The target was a PemK-like, MazF-like toxin of a type II toxin-antitoxin system from Alphaproteobacteria.

Target sequence: MDRPAPQVGLVIRYDFLWSHERARGYAAGAKERPCVVVAAVTRGPAGETHVLLAPITHAAPRPGAAALAIPPRVARHLGLDDERGYIVADEANTVSWNDPGIVPAMPGERWAYGRLPKGLYEALRSAMLDLVRQGRLTPADREA

Starting minibinder sequence: MKPSDYTDEELLEITKEMAKKDPEWRKVYEKFMKEIEKLGSPKAKSKILRELGFLLFVENVLR

Folding the sequences together gives this model.
């Protein structure tokens, strides 16, 4: 099956590297997890597309944590393993869309989980932008 | 624009110019420059500067 074109709000399966893992010198995440494509940038006519990804976790956020709850109906529609999910807004990876760490969500069925509803995507984008403007986002460029 | 496309010197100039134009960004810039001043290692300074550059990149692609 073919990898779809990257679109904002698309939810994919990816080997996300947390900031604390990167700080310890790990080059790869512990496991693949659902991640949201928050932005996609293509450079030049033959250019490679790079994406900004935010991770989804089932762990309840700590008080004051920068995370958005995924409504259970949305999680079910996307086919996520656990209807309880949170999009983490203060962690991000940048990576090539061709990166081998981006893998099919449901092998043999579909490559992506689906897309976030527009309102939830916009809430995520806005939350991440606010955090960037506070210096509270920790991106990891997987290609550096 | 990706921060990895620039030297440390270029990235410092870009982030400084943005701080002159944007009061919210100036606060972030000043915070990061204070952290850089505390460090003795060129590698440690470069790491903090690169983090600031990635924040600017993310702000640019999200706005």
């Amino acid at each position: 099956m073919d990898r779809p074109a990257p679109q904002v709000g698309l939810v994919i399966r990816y080997d996300f590297l947390w900031s604390h893992e990167r700080a310890r010198g790990y080059a790869a995440g512990a496991k693949e997890r659902p991640c949201v494509v928050v932005a996609a940038v293509t450079r030049g006519p033959a250019g490679e597309t790079h994406v900004l990804l935010a991770p989804i976790t089932h762990a309840a956020p700590r008080p004051g944590a920068a995370a958005l709850a995924i409504p259970p109906r949305v999680a079910r529609h996307l086919g996520l393993d656990d209807e309880r999910g949170y999009i983490v807004a203060d962690e991000a990876n940048t990576v090539s869309w061709n990166d081998p760490g981006i893998v099919p969500a449901m092998p043999g069925e579909r490559w992506a989980y689906g897309r976030l509803p527009k309102g939830l995507y916009e809430a995520l984008r806005s939350a991440m932008l606010d955090l960037v403007r506070q210096g509270r986002l920790t991106p990891a460029d997987r290609e550096a | 624009m990706k921060p990895s496309d620039y030297t440390d010197e270029e990235l410092l100039e870009i982030t400084k110019e943005m701080a002159k134009k944007d009061p919210e960004w100036r606060k972030v810039y000043e915070k990061f420059m204070k952290e850089i001043e505390k460090l003795g290692s060129p590698k440690a300074k470069s790491k903090i500067l690169r983090e600031l550059g990635f924040l600017l990149f993310v702000e640019n692609v999200l706005r």

All structures, and every gain, loss or tie in binding, were computed rather than measured.

The first variant changed the binder's valine 28 to alanine in helix 2, where the valine had rested against the target's Arg133 and Gln134. Compared with the starting design, which served as the baseline, it showed a predicted loss of affinity. It could not be placed reliably on the target, but alanine was probably too short to maintain that packing.

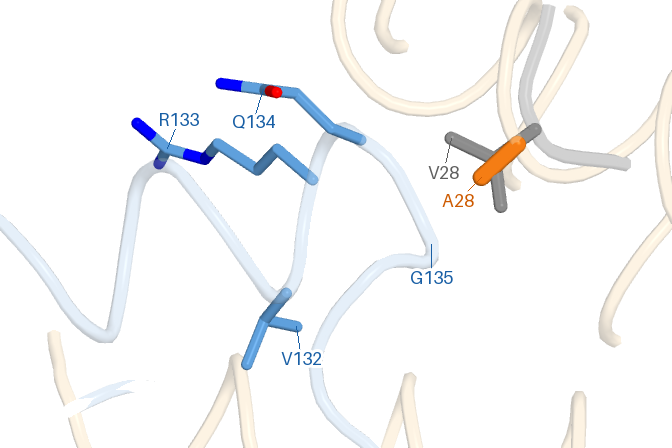
Valine 28 to alanine near the target's Arg133 and Gln134, with the old side chain gray, the new one orange and target residues blue. Each close-up shows one of several predicted models, with close polar atoms joined by dashes; only those that persist from model to model count as bonds in the text.

Arginine 63 to alanine altered the binder's C-terminal residue, which made a backbone hydrogen bond to the target's Arg125. This was best read as neutral for predicted binding, and the baseline stayed. Alanine made the same bond, suggesting that the arginine side chain had added little.

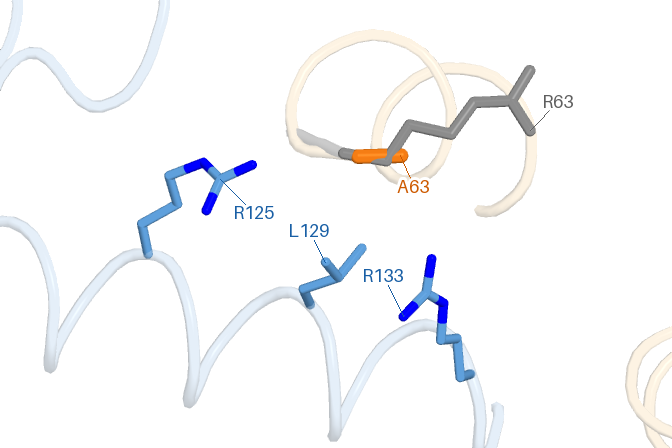
Arginine 63 to alanine, with the target's Arg125, Leu129 and Arg133.

The next variant combined phenylalanine 32 to asparagine in helix 2 with leucine 55 to histidine in helix 3. Phe32 had only grazed the target's Gly135, while Leu55 lay against its Val132, Gly135 and Leu137. This form was predicted to grip the target less tightly and was set aside. No trustworthy complex emerged. Both changes replaced a hydrophobic side chain with a polar one, a plausible cost, though their effects could not be separated.

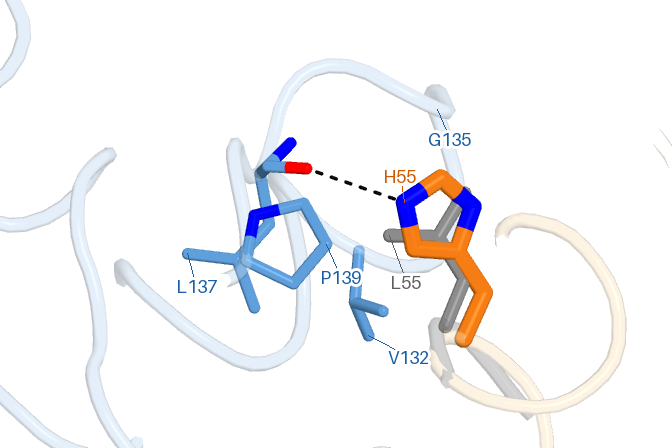
Leucine 55 to histidine beside the target's Val132, Gly135 and Leu137.

Leucine 55 to phenylalanine changed only the binder residue that sat on the target's Val132, Gly135 and Leu137. Its computed effect was to weaken binding, so leucine stayed. The model gave no dependable arrangement to inspect. Since phenylalanine is also hydrophobic, the likely difficulty was fitting a larger, flat ring where leucine had been.

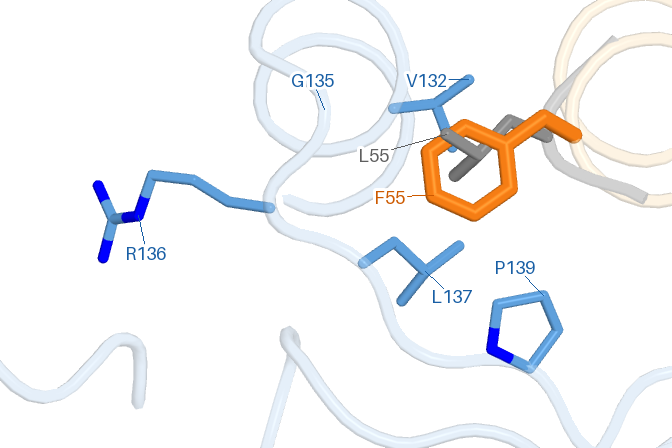
Leucine 55 to phenylalanine among the target's Val132, Gly135, Arg136 and Leu137.

Leucine 55 to isoleucine came together with glutamate 59 to arginine. One helical turn beyond Leu55 and its patch, the binder's Glu59 had touched the target's Leu129, Val132 and Arg133, forming a salt bridge with the last. Swapped into the baseline, the pair severely impaired predicted binding and was dropped. The binder's position became uncertain. Arginine may have repelled the target's Arg133, and beta-branched isoleucine may have packed poorly, but neither was tested alone.

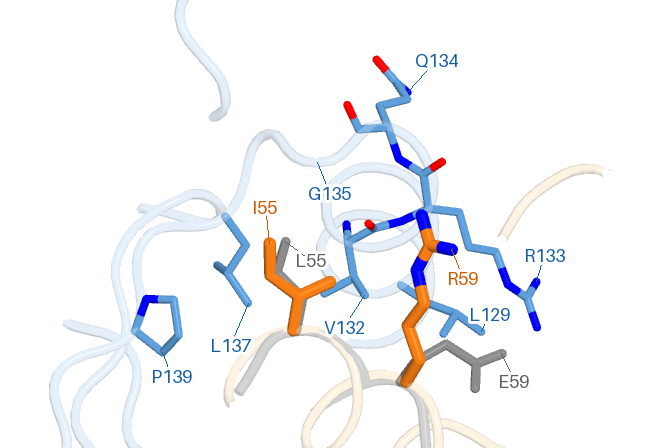
Glutamate 59 to arginine and leucine 55 to isoleucine, overlaid on the earlier pose near the target's Leu129, Val132, Arg133 and Leu137.

Glutamate 51 to histidine changed a binder residue in helix 3 that had made no consistent contact with the target. Modeling suggested that the binder gained affinity, and this variant became the baseline. His51 hydrogen-bonded to the backbone of the target's Leu137 and leaned on its Pro139, so a ring capable of both bonding and packing seemed to suit this loop. The binder's Phe54 also traded the target's Asp141 for Leu137, and the binder's Arg63 lost its bond to the target's Arg125.

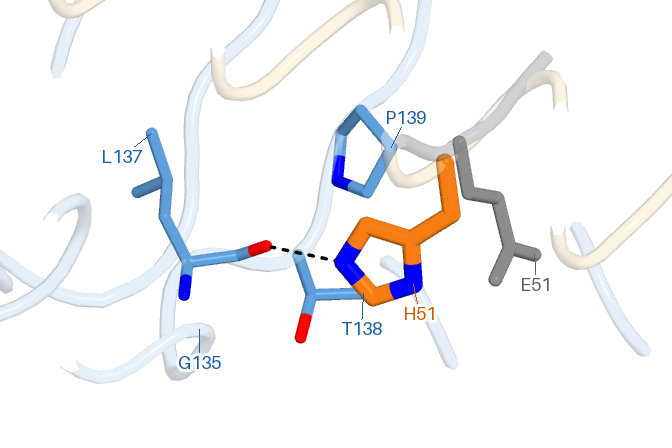
Glutamate 51 to histidine alongside the target's Leu137, Thr138 and Pro139.

Histidine 51 to methionine replaced that ring, which had engaged the target's Leu137 and Pro139, with a flexible nonpolar chain. Relative to the new baseline, the binder showed a large predicted loss of affinity, and histidine was kept. No convincing bound structure was obtained. A methionine side chain cannot donate a hydrogen bond and accepts one poorly, so it probably could not stand in for histidine at the target's backbone.

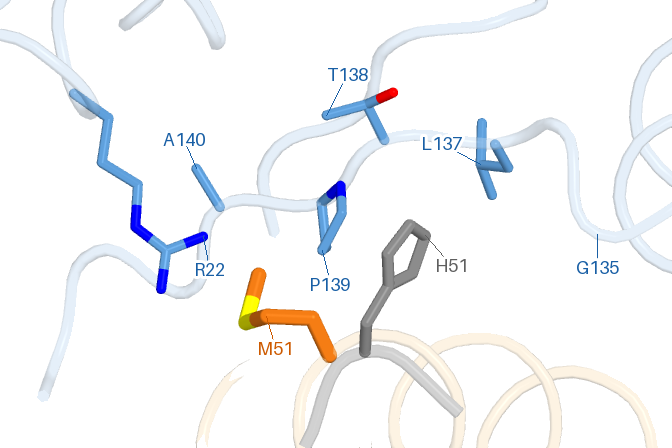
Histidine 51 to methionine, superimposed on the earlier pose by the target's Leu137, Thr138 and Pro139.

Leucine 55 to tyrosine returned to the binder position facing the target's Val132, Gly135 and Leu137. It amounted to a major downgrade in predicted binding and was not retained. Yet tyrosine kept those contacts and added hydrogen bonds to the backbone of the target's Gly135, Arg136 and Leu137. Elsewhere, the binder's Phe57, Val58 and Leu62 gained packing, while its Lys2 lost a salt bridge to the target's Asp141 and its Glu59 left the target's Val132. These contacts did not explain so large a drop, although phenylalanine had also suggested that a ring fitted poorly here.

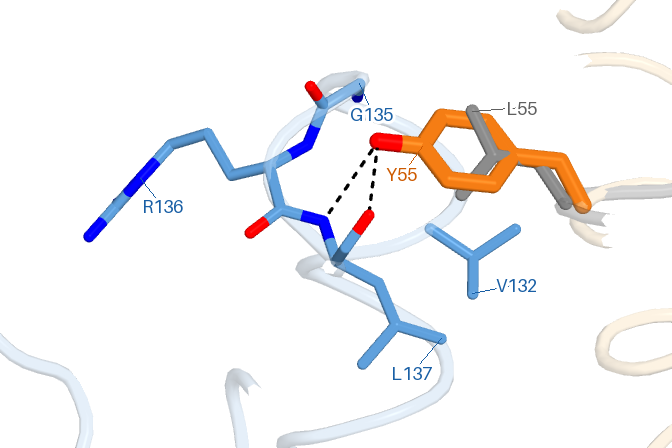
Leucine 55 to tyrosine with the target's Val132, Gly135, Arg136 and Leu137.

Aspartate 5 to tyrosine lay in the binder's N-terminal loop, where the aspartate had formed a salt bridge with the target's Arg43. The tyrosine form was expected to hold the target far less tightly, so aspartate remained. Its placement was unresolved, but a neutral ring could not reproduce the charge pair, which may have tethered this end of the binder.

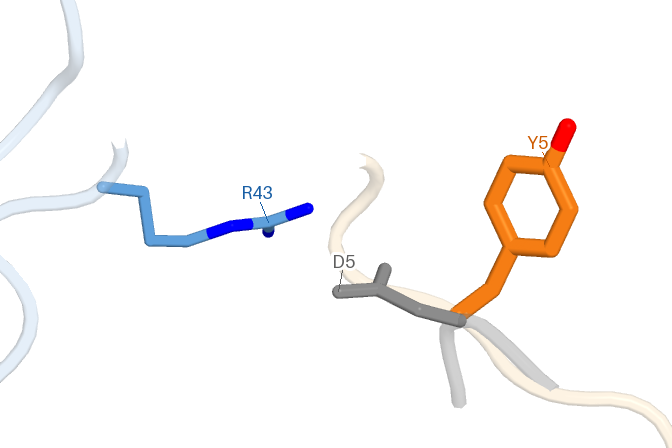
Aspartate 5 to tyrosine, laid over the earlier pose next to the target's Arg43.

Glutamate 59 to tyrosine replaced the binder residue that packed against the target's Leu129 and Val132 and paired with its Arg133. The change strengthened computed binding and joined His51 in the baseline. Tyr59 kept both hydrophobic contacts without the salt bridge. The binder's Val58 also reached the target's Met128, while the binder's Lys2 lost its pairing with the target's Asp141. A broad ring presumably covered this nonpolar face of the target helix well enough to outweigh the lost charge interactions.

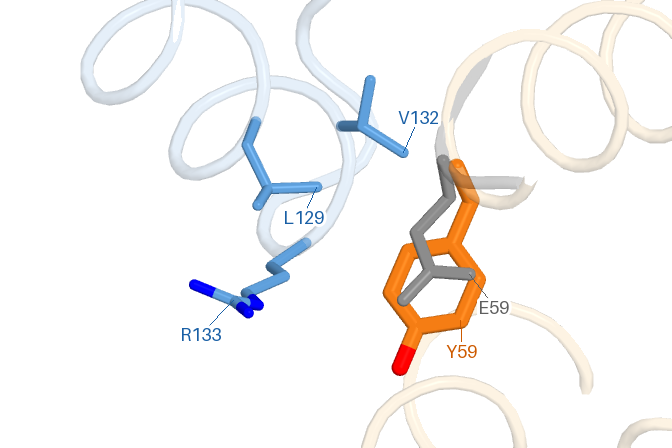
Glutamate 59 to tyrosine opposite the target's Leu129, Val132 and Arg133.

Phenylalanine 54 to tyrosine added a hydroxyl to a ring in the binder's helix 3 that had contacted the target's Thr94, Leu137 and Pro139. Introduced into the baseline, it did not appreciably alter predicted binding and was not carried forward. Tyr54 lay against the target's Pro139 and Asp141, and the binder's Ser4 met the target's Ala144, while the binder's His51 and Val58 each lost some packing. The gains and losses may have roughly canceled.

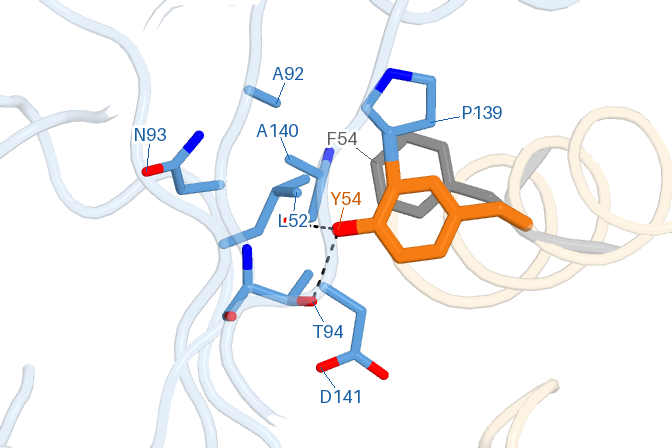
Phenylalanine 54 to tyrosine amid the target's Leu52, Thr94, Pro139 and Asp141.

Tyrosine 59 to methionine exchanged the binder's ring on the target's Leu129 and Val132 for an unbranched chain. The calculations suggested that the binder retained about the same affinity, and tyrosine stayed. Met59 rested on the target's Val132 and Arg133. The position apparently favored a sizable, largely nonpolar side chain without requiring an aromatic one.

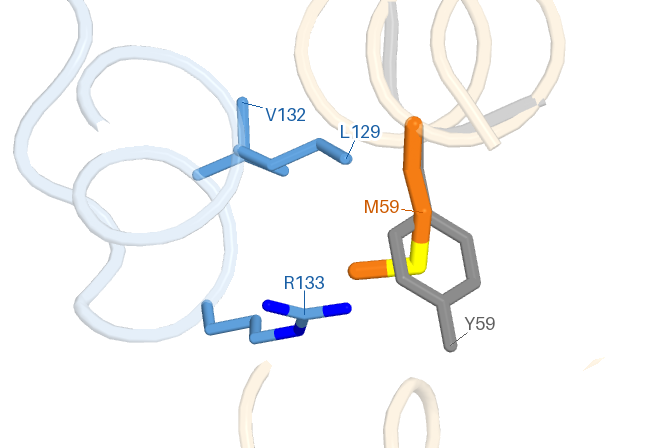
Tyrosine 59 to methionine near the target's Leu129, Val132 and Arg133.

Lysine 45 to arginine affected a residue in the binder's helix 3 with no lasting target contact. Against the baseline, the variant showed essentially no change in predicted affinity, and lysine was kept. Arginine did not engage the target either, and preserving the charge away from the interface probably left little to alter.

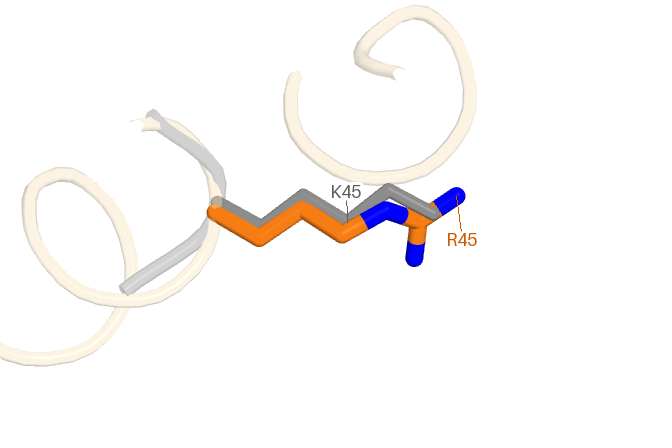
Lysine 45 to arginine, with no target residue close enough to be drawn.

Leucine 62 to arginine came near the end of the binder's helix 3. The leucine had nestled among the target's Val38, Leu52, Met128 and Leu129, with a backbone hydrogen bond to its Arg125. This counted as a steep downgrade in modeled binding and was discarded. No bound geometry could be assigned with confidence, but burying a long, charged side chain in that hydrophobic pocket would likely have been costly.

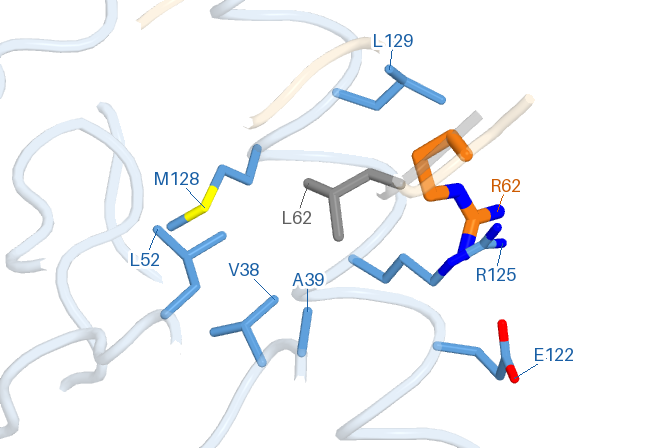
Leucine 62 to arginine, mapped onto the earlier pose among the target's Val38, Leu52, Met128 and Leu129.

Histidine 51 to glutamine put an amide in place of the binder's ring that bonded to the target's Leu137 backbone and touched its Pro139. The glutamine form was predicted to bind less tightly, leaving the baseline unchanged. Gln51 made no persistent target contact, though the binder's Ser4 picked up the target's Ala144. Taken with glutamate and methionine, this suggested that neither polarity nor nonpolar bulk sufficed, and that histidine's rigid ring held its hydrogen-bonding group in a useful position.

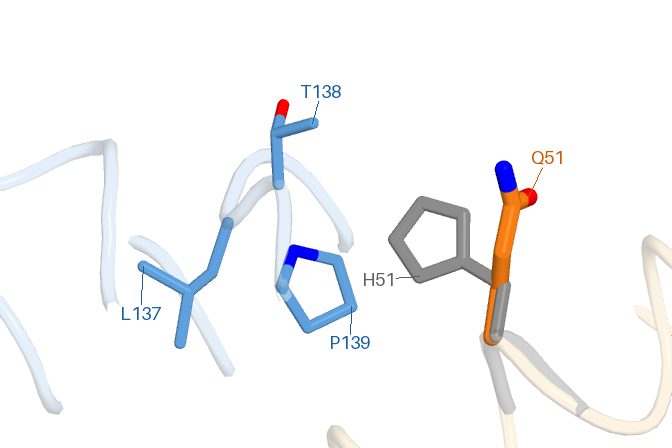
Histidine 51 to glutamine beside the target's Leu137, Thr138 and Pro139.

Lysine 2 to leucine and proline 3 to valine were made together in the binder's N-terminal loop. Lys2 had been lying against the target's His50, whereas Pro3 had no regular partner. Their joint effect was to strengthen predicted binding, and both entered the baseline. Leu2 still touched the target's His50, Val3 remained unengaged, and the binder's Phe54 lost contact with the target's Thr94. The contacts offered no clear explanation. Leucine may have suited the histidine ring, or removing proline may have relaxed the loop, but neither change could be credited alone.

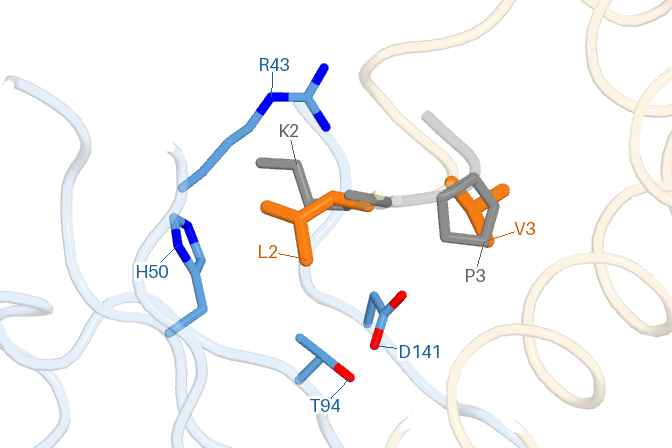
Lysine 2 to leucine and proline 3 to valine, with the target's Arg43, His50, Thr94 and Asp141.

That variant was the best overall and was predicted to bind far better than the start. It carried lysine 2 to leucine, proline 3 to valine, glutamate 51 to histidine and glutamate 59 to tyrosine.

Final sequence: MLVSDYTDEELLEITKEMAKKDPEWRKVYEKFMKEIEKLGSPKAKSKILRHLGFLLFVYNVLR

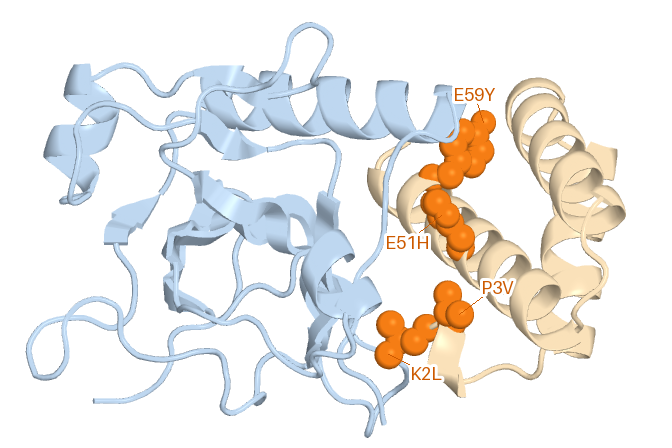
The whole final complex, with the target pale blue, the binder pale orange and side chains that differ from the start as orange spheres.

The predictions favored a binder whose helix 3 presented a closely fitted hydrophobic face to the target. They preferred leucine at binder position 55, against the target's Val132, Gly135 and Leu137, and at position 62, against its Val38, Met128 and Leu129. Binder position 59 did best with tyrosine or methionine, and position 54 accepted phenylalanine or tyrosine. The binder's Phe57, Val58 and Val61 completed this face but were never varied.

Around that core, the models favored the binder's His51 at the target's Leu137 backbone, Asp5 opposite the target's Arg43, Val28 against the target's Arg133, and the binder's Leu2 and Val3 as a pair. On the binder, they argued against rings at position 55, arginine at 62, shortening Val28, removing the charge of Asp5, or exchanging His51 for a flexible side chain.